Student: The target is a DUF3253 domain-containing protein from Novosphingobium: MKVDQRGARSEIVVDAELVNWMLVRDIDPFDHAKVRVRLAGQILKDRLGRFADRSWIITSPVRSRRHLIAAGAVVRTHGSTYRLLRRSDREDLELD

The starting nanobody, numbered sequentially along its chain, is: QVQLQESGGGLVQAGGSLRLSCKASGISSSIKLATWYRQAPGKERELVALIFSDGVAATVDSVKGRFTISRDNVQNTVYLEMNNLKPEDTAVYYCNARFQGLPDSYWGQGTQVTVSS

Backbone model:
């Protein structure tokens, strides 16, 4: 569990929360080695007013380093910033 | 060997509808995860929608409310229903699928969708 940041230079604005989230691959159909990572999950508290709570969404590609993507983290995507809550417990996760 | 075949593309006027299909053959196991991608000439590919084995599905924001992904487990087929089509939806659409018990994903060859104004 992380304490919210108290940086001297900037504050991170959280645009929404994601619950039951998972990592999904975004693969180039012409260069299968060229892979980006996105989040899928149920959105909560969407401050941009795009989605109702609990809607399933796919984010734009993540900008955060993959090893920092965990429950409790604040993760940046190209389009928005998300606080990650409980990760999906699906048996069929794309990424182990 | 596993093969995916997209179909249902074509030429349609703006505001129209199409339903794309992605049928899997050469395999006995079910689709674990299916994803639709698209690519227009001169543009990067774009992930459009995905669906898991249990029917949990999501779309990207640019097609929200217009596109619906669904699946038919009996026919081992995934669908992309596209409504209120716009010229910017013009692209080749590709399906990708992972199957229960297999480590790799598989690609179709694509189907062209052209939306005229």
């Amino acid at each position: 569990m992380k304490v919210d940041q108290r940086g001297a230079r900037s504050e991170i604005v959280v645009d929404a929360e994601l619950v039951n989230w998972m990592l999904v691959r975004d693969i180039d159909p012409f260069d299968h080695a060229k892979v980006r990572v996105r989040l899928a999950g149920q959105i909560l508290k969407d401050r941009l007013g795009r989605f109702a709570d609990r809607s399933w969404i796919i984010t734009s590609p993540v900008r955060s380093r993959r090893h920092l993507i965990a429950a409790g983290a604040v993760v940046r995507t190209h389009g928005s910033t998300y606080r990650l809550l409980r990760r999906s417990d699906r048996e069929d996760l794309e990424l182990d | 060997q596993v093969q995916l075949q997209e179909s249902g593309g074509g030429l349609v006027q703006a505001g129209g509808s199409l339903r794309l299909s992605c049928k899997a053959s050469g395999i006995s196991s079910s689709i674990k995860l299916a994803t639709w991608y698209r690519q227009a000439p001169g543009k990067e590919r774009e992930l459009v929608a995905l669906i898991f084995s249990d029917g949990v599905a999501a779309t990207v924001d640019s097609v929200k409310g217009r596109f619906t992904i669904s699946r038919d487990n009996v026919q081992n087929t995934v669908y992309l229903e596209m409504n209120n089509l716009k010229p910017e939806d013009t692209a080749v659409y590709y399906c990708n699928a992972r199957f229960q018990g297999l480590p790799d994903s598989y690609w179709g060859q694509g189907t062209q969708v052209t939306v005229s104004s």

All structures and binding outcomes here come from computer prediction, not measurement.

Should Leu50→Tyr with Arg98→Pro be avoided?

Tutor: Yes, predicted binding drops sharply. In the binder's CDR2, Leu50 lies against target Val24 and Ile58, while Arg98 in CDR3 hydrogen-bonds to the backbone of target Glu94. Tyrosine adds bulk and proline cannot donate that bond, but the variant has no reliable placement to show which matters.

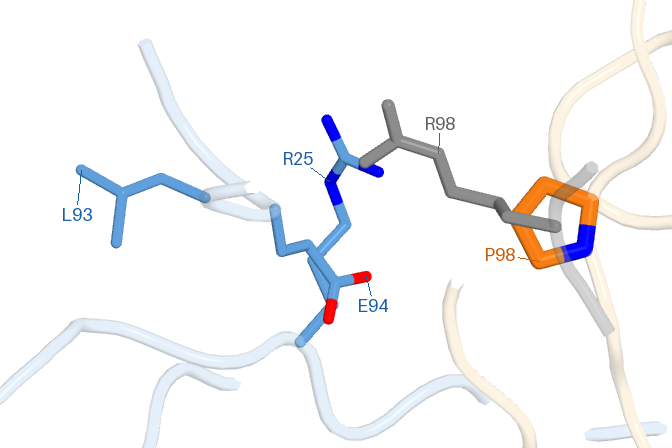
Arg98→Pro laid onto the earlier pose near target Arg25, Leu93 and Glu94, with the old side chain gray, the new one orange and the target blue. These views use one predicted model apiece and draw its polar contacts as dashes; the description keeps to bonds found in a majority of the models.

Student: Should I expect Ala58→Trp with Thr59→Leu to boost binding?

Tutor: No, expect a steep decline. Both are in CDR2, where Ala58 nestles against the target strand of Trp56, Ile57 and Ile58, and Thr59 just brushes Ile58. The variant's position is uncertain, so it is only an inference that tryptophan is too large.

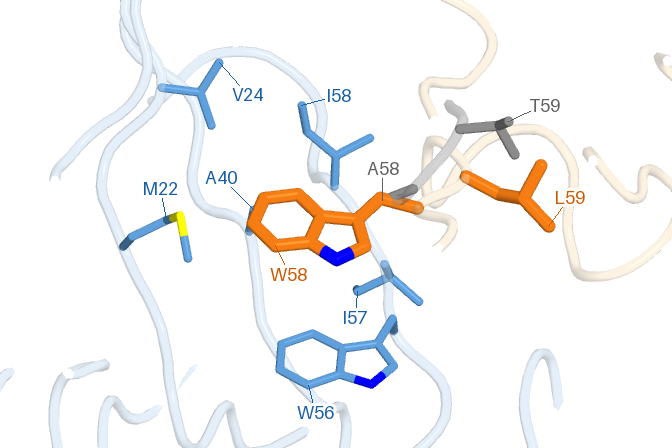
Ala58→Trp and Thr59→Leu with target Trp56, Ile57 and Ile58.

Student: Is the variant with Leu33→Phe and Asp54→Arg worse than the best design so far?

Tutor: Yes, it is predicted to be worse. Binder residue 33, in CDR1, trades target Glu94 for Leu93 and Leu95, reasonable partners for a ring. But CDR2's Asp54 loses its salt bridge to target Arg90, and the arginine finds no lasting partner, perhaps because like charges repel.

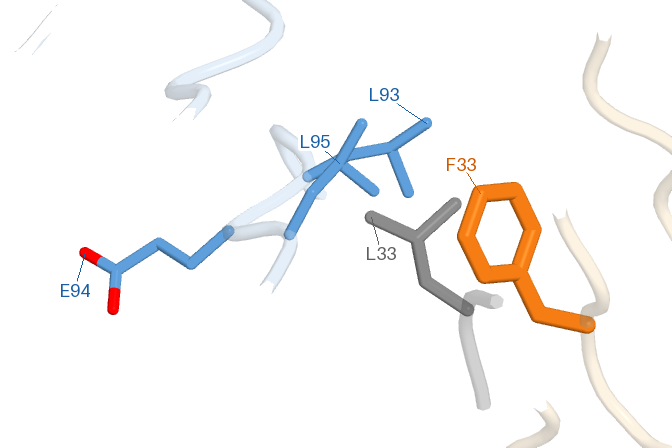
Leu33→Phe with target Leu93, Glu94 and Leu95.

Student: Is binding better after Leu33→Val with Asp54→Thr, or not?

Tutor: Not better; it is modelled as worse. The shorter valine leaves target Glu94 and only grazes Leu95, while uncharged threonine keeps a faint contact with target Arg90 but no salt bridge. Either loss could be responsible.

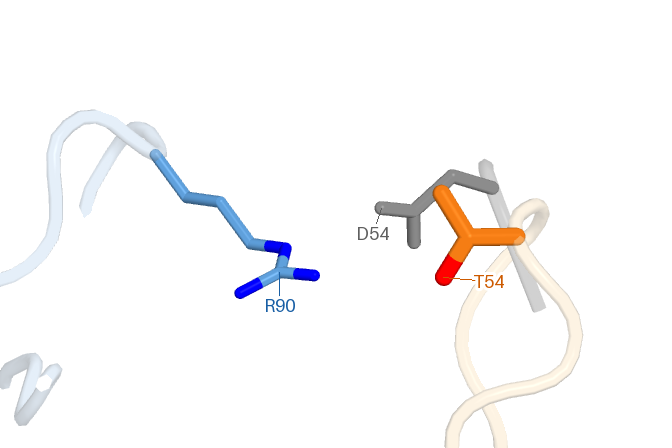
Asp54→Thr beside target Arg90.

Student: Evaluate the effect of Leu50→Ile with Arg98→Lys on affinity.

Tutor: There is no discernible effect on predicted affinity. Isoleucine keeps target Ile58 and exchanges Val24 for Leu93 and Leu95, while lysine retains the bond to target Glu94's backbone. Both preserve the original chemistry, which may explain the tie. The starting sequence remains the best design so far.

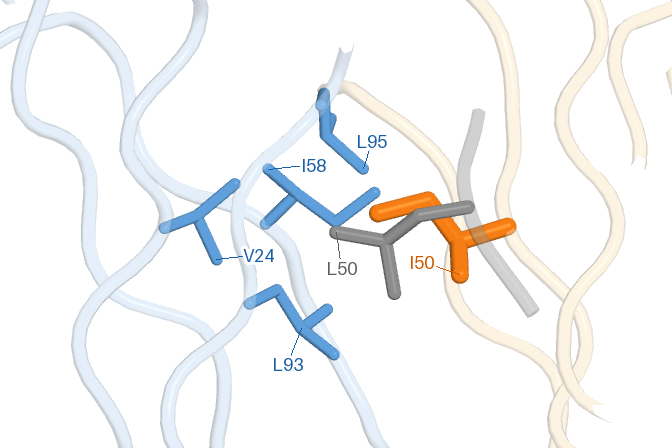
Leu50→Ile among target Val24, Ile58, Leu93 and Leu95.

Student: Does Asp54→Ile with Ala58→Trp lose or gain affinity?

Tutor: It loses a great deal of predicted affinity, and no trustworthy binding arrangement emerges. Isoleucine cannot form a salt bridge with target Arg90. Both variants carrying tryptophan at binder position 58 fare badly, suggesting crowding against the target strand, though neither isolates it.

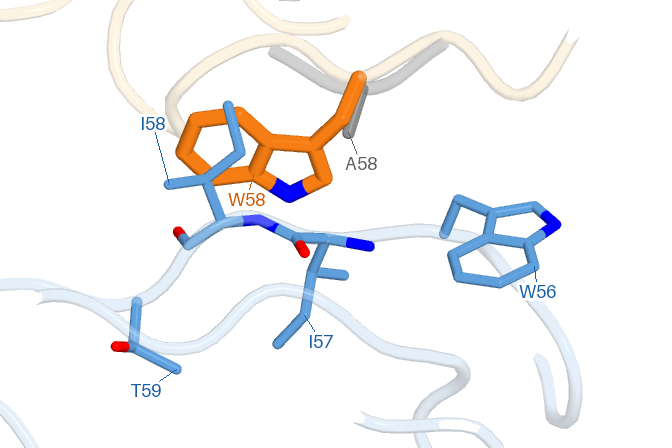
Ala58→Trp laid onto the earlier pose beside target Trp56, Ile57, Ile58 and Thr59.

Student: Should Arg98→Pro with Ser105→Gly be avoided?

Tutor: Yes, computed binding falls a long way. These CDR3 mutations remove the bond to target Glu94's backbone and a light touch on target Ile27, and neither new residue holds a contact. Proline restricts the backbone and glycine loosens it, so the loop's shape may suffer too.

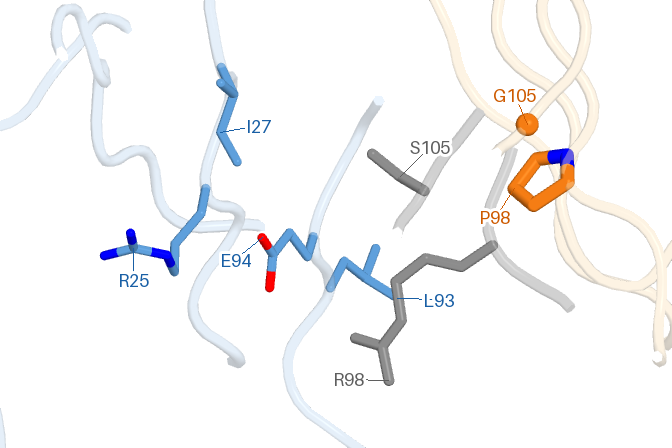
Arg98→Pro and Ser105→Gly with target Arg25, Ile27, Leu93 and Glu94.

Student: Should I expect Leu33→Ser with Arg98→Ser to boost binding?

Tutor: No, expect a decline. Binder Ser33 hardly reaches target Leu93, and Ser98 has no stable contact. Arginine's proximity to the like-charged target Arg25 is gone, but so is its bond to Glu94. Serine may simply be too short at one or both positions.

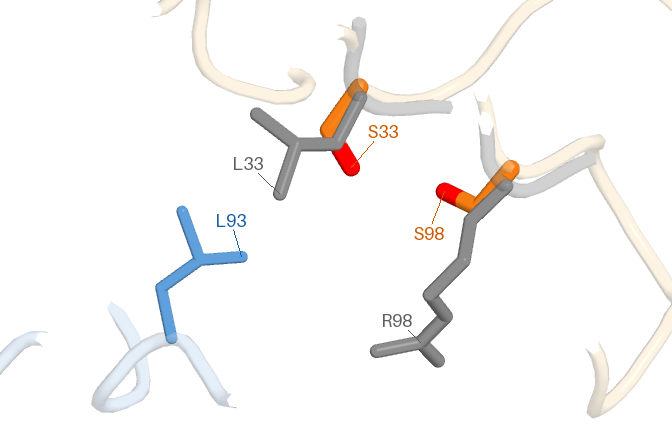
Arg98→Ser and Leu33→Ser near target Leu93, with the old binder laid onto the new pose.

Student: Is the variant with Leu50→Phe and Ser105→Thr worse than the best design so far?

Tutor: Yes, the prediction is worse. Phenylalanine meets target Ala40, Ile58 and Leu93 but leaves Val24, and threonine loses the slight contact with target Ile27. The binder shifts, and its framework Arg45 comes away from target Pro29. The ring may need more room than this hydrophobic patch offers.

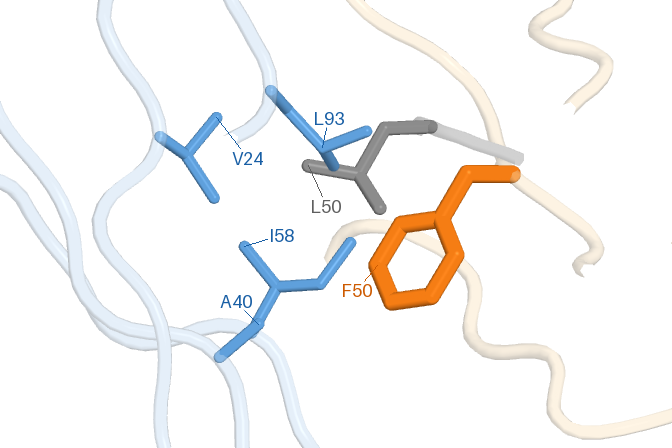
Leu50→Phe among target Val24, Ala40, Ile58 and Leu93.

Student: Is binding better after Phe52→Gln with Ala58→Thr, or not?

Tutor: It is predicted to be worse. CDR2's Phe52 rests against target Met22 and Arg90, whereas polar glutamine lies against Leu93, a poor chemical match. Threonine keeps target Ile57 and Ile58 but loses Trp56, and binder Leu50 slips off Ile58. Even modest growth at binder position 58 may disturb the fit.

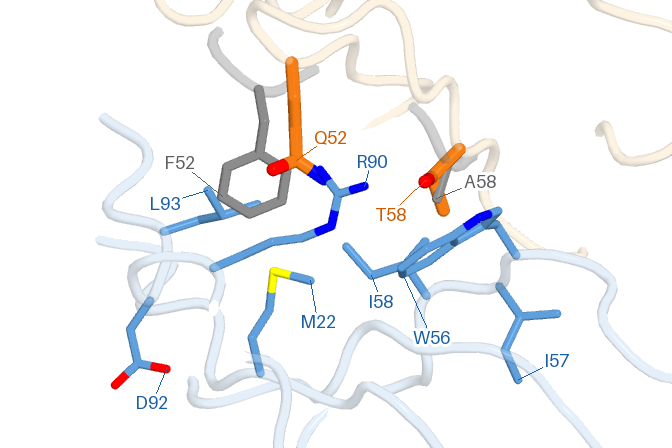
Ala58→Thr and Phe52→Gln with target Met22, Trp56, Ile57, Ile58, Arg90 and Leu93.

Student: Evaluate the effect of Leu50→Pro with Phe52→Met on affinity.

Tutor: Computed affinity is about the same. Proline gives up target Val24 and Ile58 and only skims Leu95. Methionine keeps target Met22 and reaches Leu93, and the binder's framework Tyr37 gains a hydrogen bond to target Asp96's backbone. These gains may offset the loss.

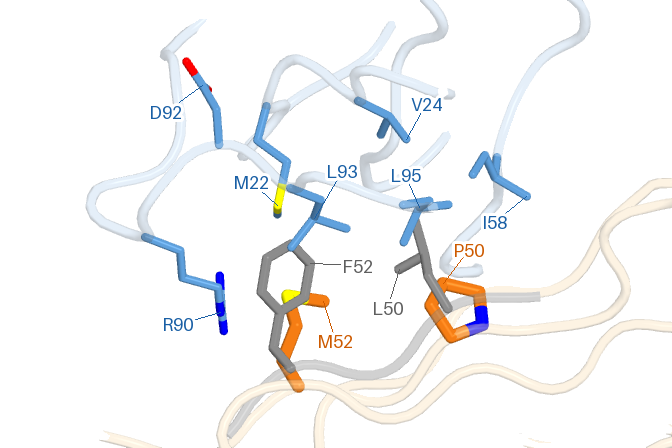
Phe52→Met and Leu50→Pro with target Met22, Val24, Ile58, Leu93 and Leu95.

Student: Does Asp54→Tyr with Ala57→Met lose or gain affinity?

Tutor: It loses heavily in predicted affinity. Tyrosine leans on target Arg90 without a salt bridge, and methionine in CDR2, like the alanine, makes only glancing contact with target Trp56. Binder Phe52 also loses target Met22 and Arg90. Salt bridges appear elsewhere, so the contacts don't fully explain the size of the drop.

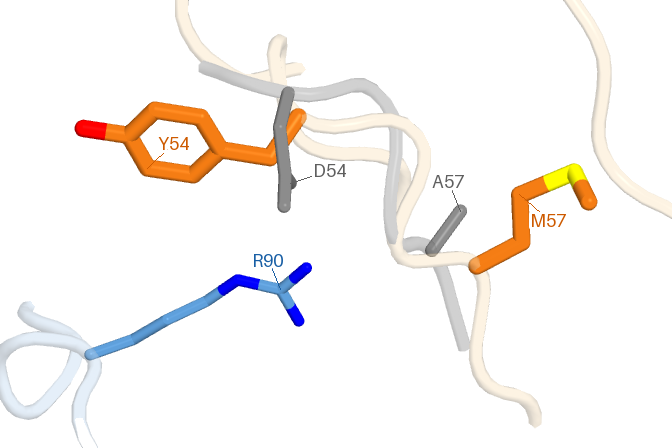
Asp54→Tyr and Ala57→Met with target Arg90.

Student: Should Ala57→Val with Ala58→Glu be avoided?

Tutor: Yes, modelled binding drops greatly, and the binder cannot be placed with confidence. Glutamate would bring length and charge to where alanine meets target Trp56, Ile57 and Ile58. That is a plausible cause, though the valine could contribute.

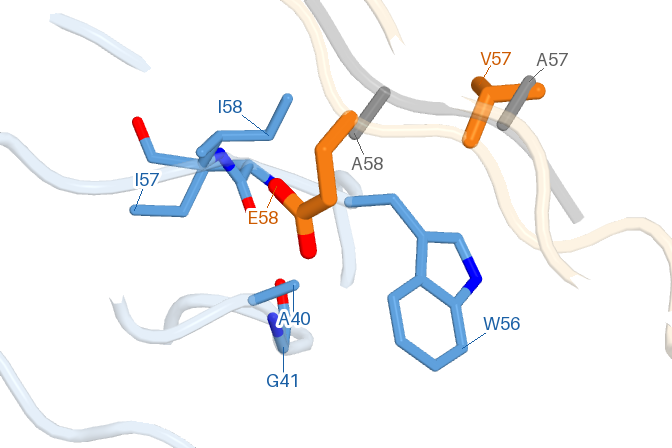
Ala58→Glu and Ala57→Val laid onto the earlier pose near target Trp56, Ile57 and Ile58.

Student: Should I expect Leu50→Met with Thr59→Ser to boost binding?

Tutor: Yes, a boost is predicted. Flexible methionine keeps target Val24 and Ile58. Binder Ser59 now forms a backbone-to-backbone hydrogen bond with target Ile58, and framework Asp61 reaches target Arg50. Losing threonine's methyl may let the backbones approach, although the mutations' effects can't be separated. Both carry forward into the new best design so far.

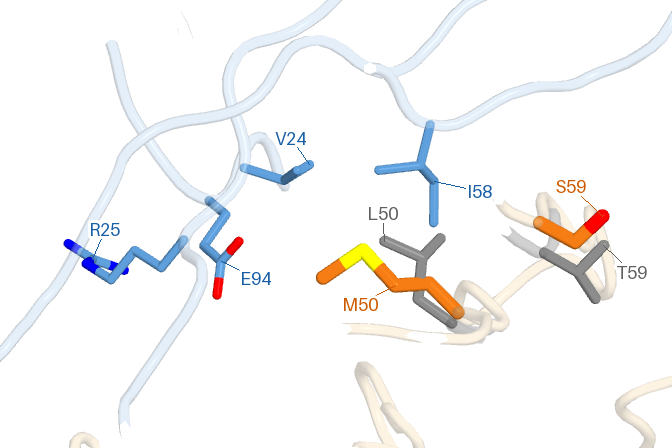
Leu50→Met and Thr59→Ser with target Val24 and Ile58.

Student: Is the variant with Met50→Ile and Phe52→Ile worse than the best design so far?

Tutor: No, it is predicted to be better, and both mutations are kept. Ile50 holds target Ile58 and swaps Val24 for Leu95, while Ile52 moves from target Met22 and Arg90 to Leu93. The binder shifts, and its Tyr37 leaves target Asp26 and Ile27. Binder Leu47 gains target Leu95, and Asp61 gains a salt bridge to target Arg50 and a backbone bond to Ile58. Compact hydrophobic side chains seem to suit this arrangement.

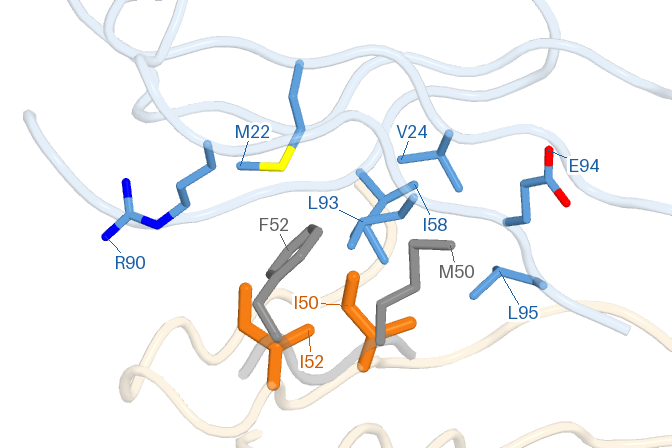
Met50→Ile and Phe52→Ile with target Met22, Val24, Ile58, Arg90, Leu93 and Leu95.

Student: Is binding better after Ser59→Tyr with Arg98→Tyr, or not?

Tutor: No, it is computed to be worse. Ser59 by now bonds to the backbones of target Trp56 and Ile58, and tyrosine keeps only the latter. Arg98 bonds to target Glu94's backbone and pairs with Asp96, whereas tyrosine merely brushes them. Binder Asp61 also loses both bonds gained in the previous step. The polar network apparently loosens.

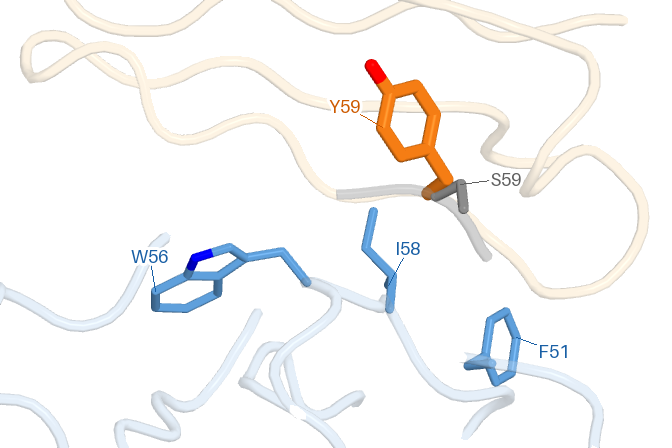
Ser59→Tyr with target Phe51, Trp56 and Ile58.

Student: Evaluate the effect of Asp54→Asn with Ser105→Asn on affinity.

Tutor: Predicted affinity is essentially unchanged, so neither is kept. Asn54 gives up the salt bridge to target Arg90. Asn105 keeps serine's hydrogen bond to target Asp96 and adds one to its backbone. Either that compensates, or the salt bridge is dispensable here.

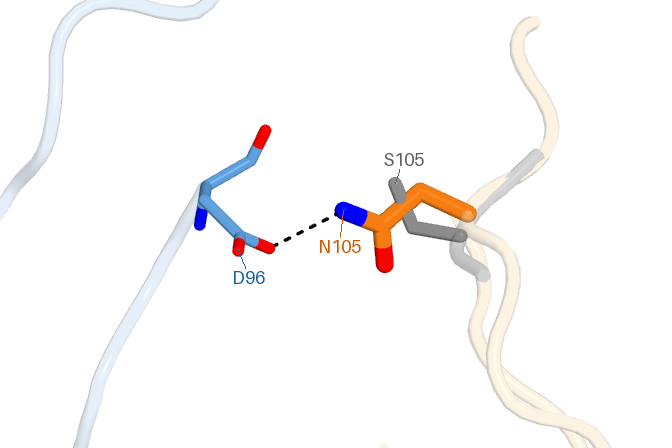
Ser105→Asn beside target Asp96.

Student: Which design is best overall, and what does this target want?

Tutor: The best carries Leu50→Ile, Phe52→Ile and Thr59→Ser. It is predicted to bind far better than the start, with a confidently modelled interface: QVQLQESGGGLVQAGGSLRLSCKASGISSSIKLATWYRQAPGKERELVAIIISDGVAASVDSVKGRFTISRDNVQNTVYLEMNNLKPEDTAVYYCNARFQGLPDSYWGQGTQVTVSS

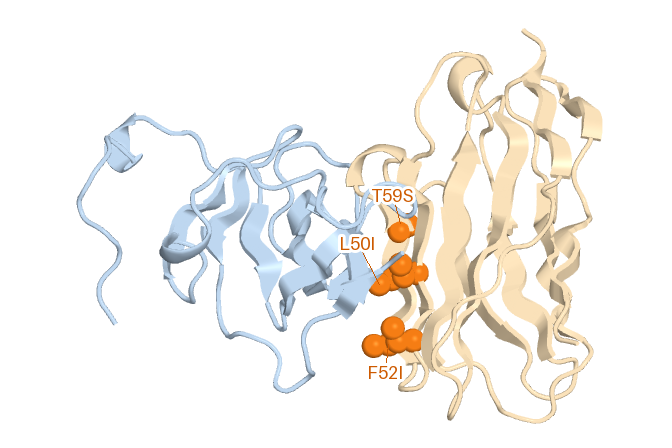
The final complex, with the target pale blue, the binder pale orange and side chains differing from the start as orange spheres.

Since mutations always come in pairs, individual preferences are inferences. The predictions favor hydrophobic, nonaromatic side chains over target Ile58, Leu93 and Leu95, supplied by binder Leu33, Leu47, Ile50 and Ile52. Along the target strand from Trp56 to Ile58, they favor small Ala58 and Ser59 in the binder, with backbone bonds from Ser59 and Asp61.

Around that core, they favor complementary charges: binder Glu44, Asp54 and Asp61 face target Arg36, Arg90 and Arg50 respectively, although asparagine at 54 is tolerated alongside Asn105. Binder position 98 suits a long, positive side chain that reaches target Glu94's backbone, and 105 a hydrogen-bonding partner for target Asp96.

In the binder, the predictions argue against anything larger than alanine at 58, aromatic rings at 50, bulky or positive residues at 54, and proline, serine or tyrosine at 98.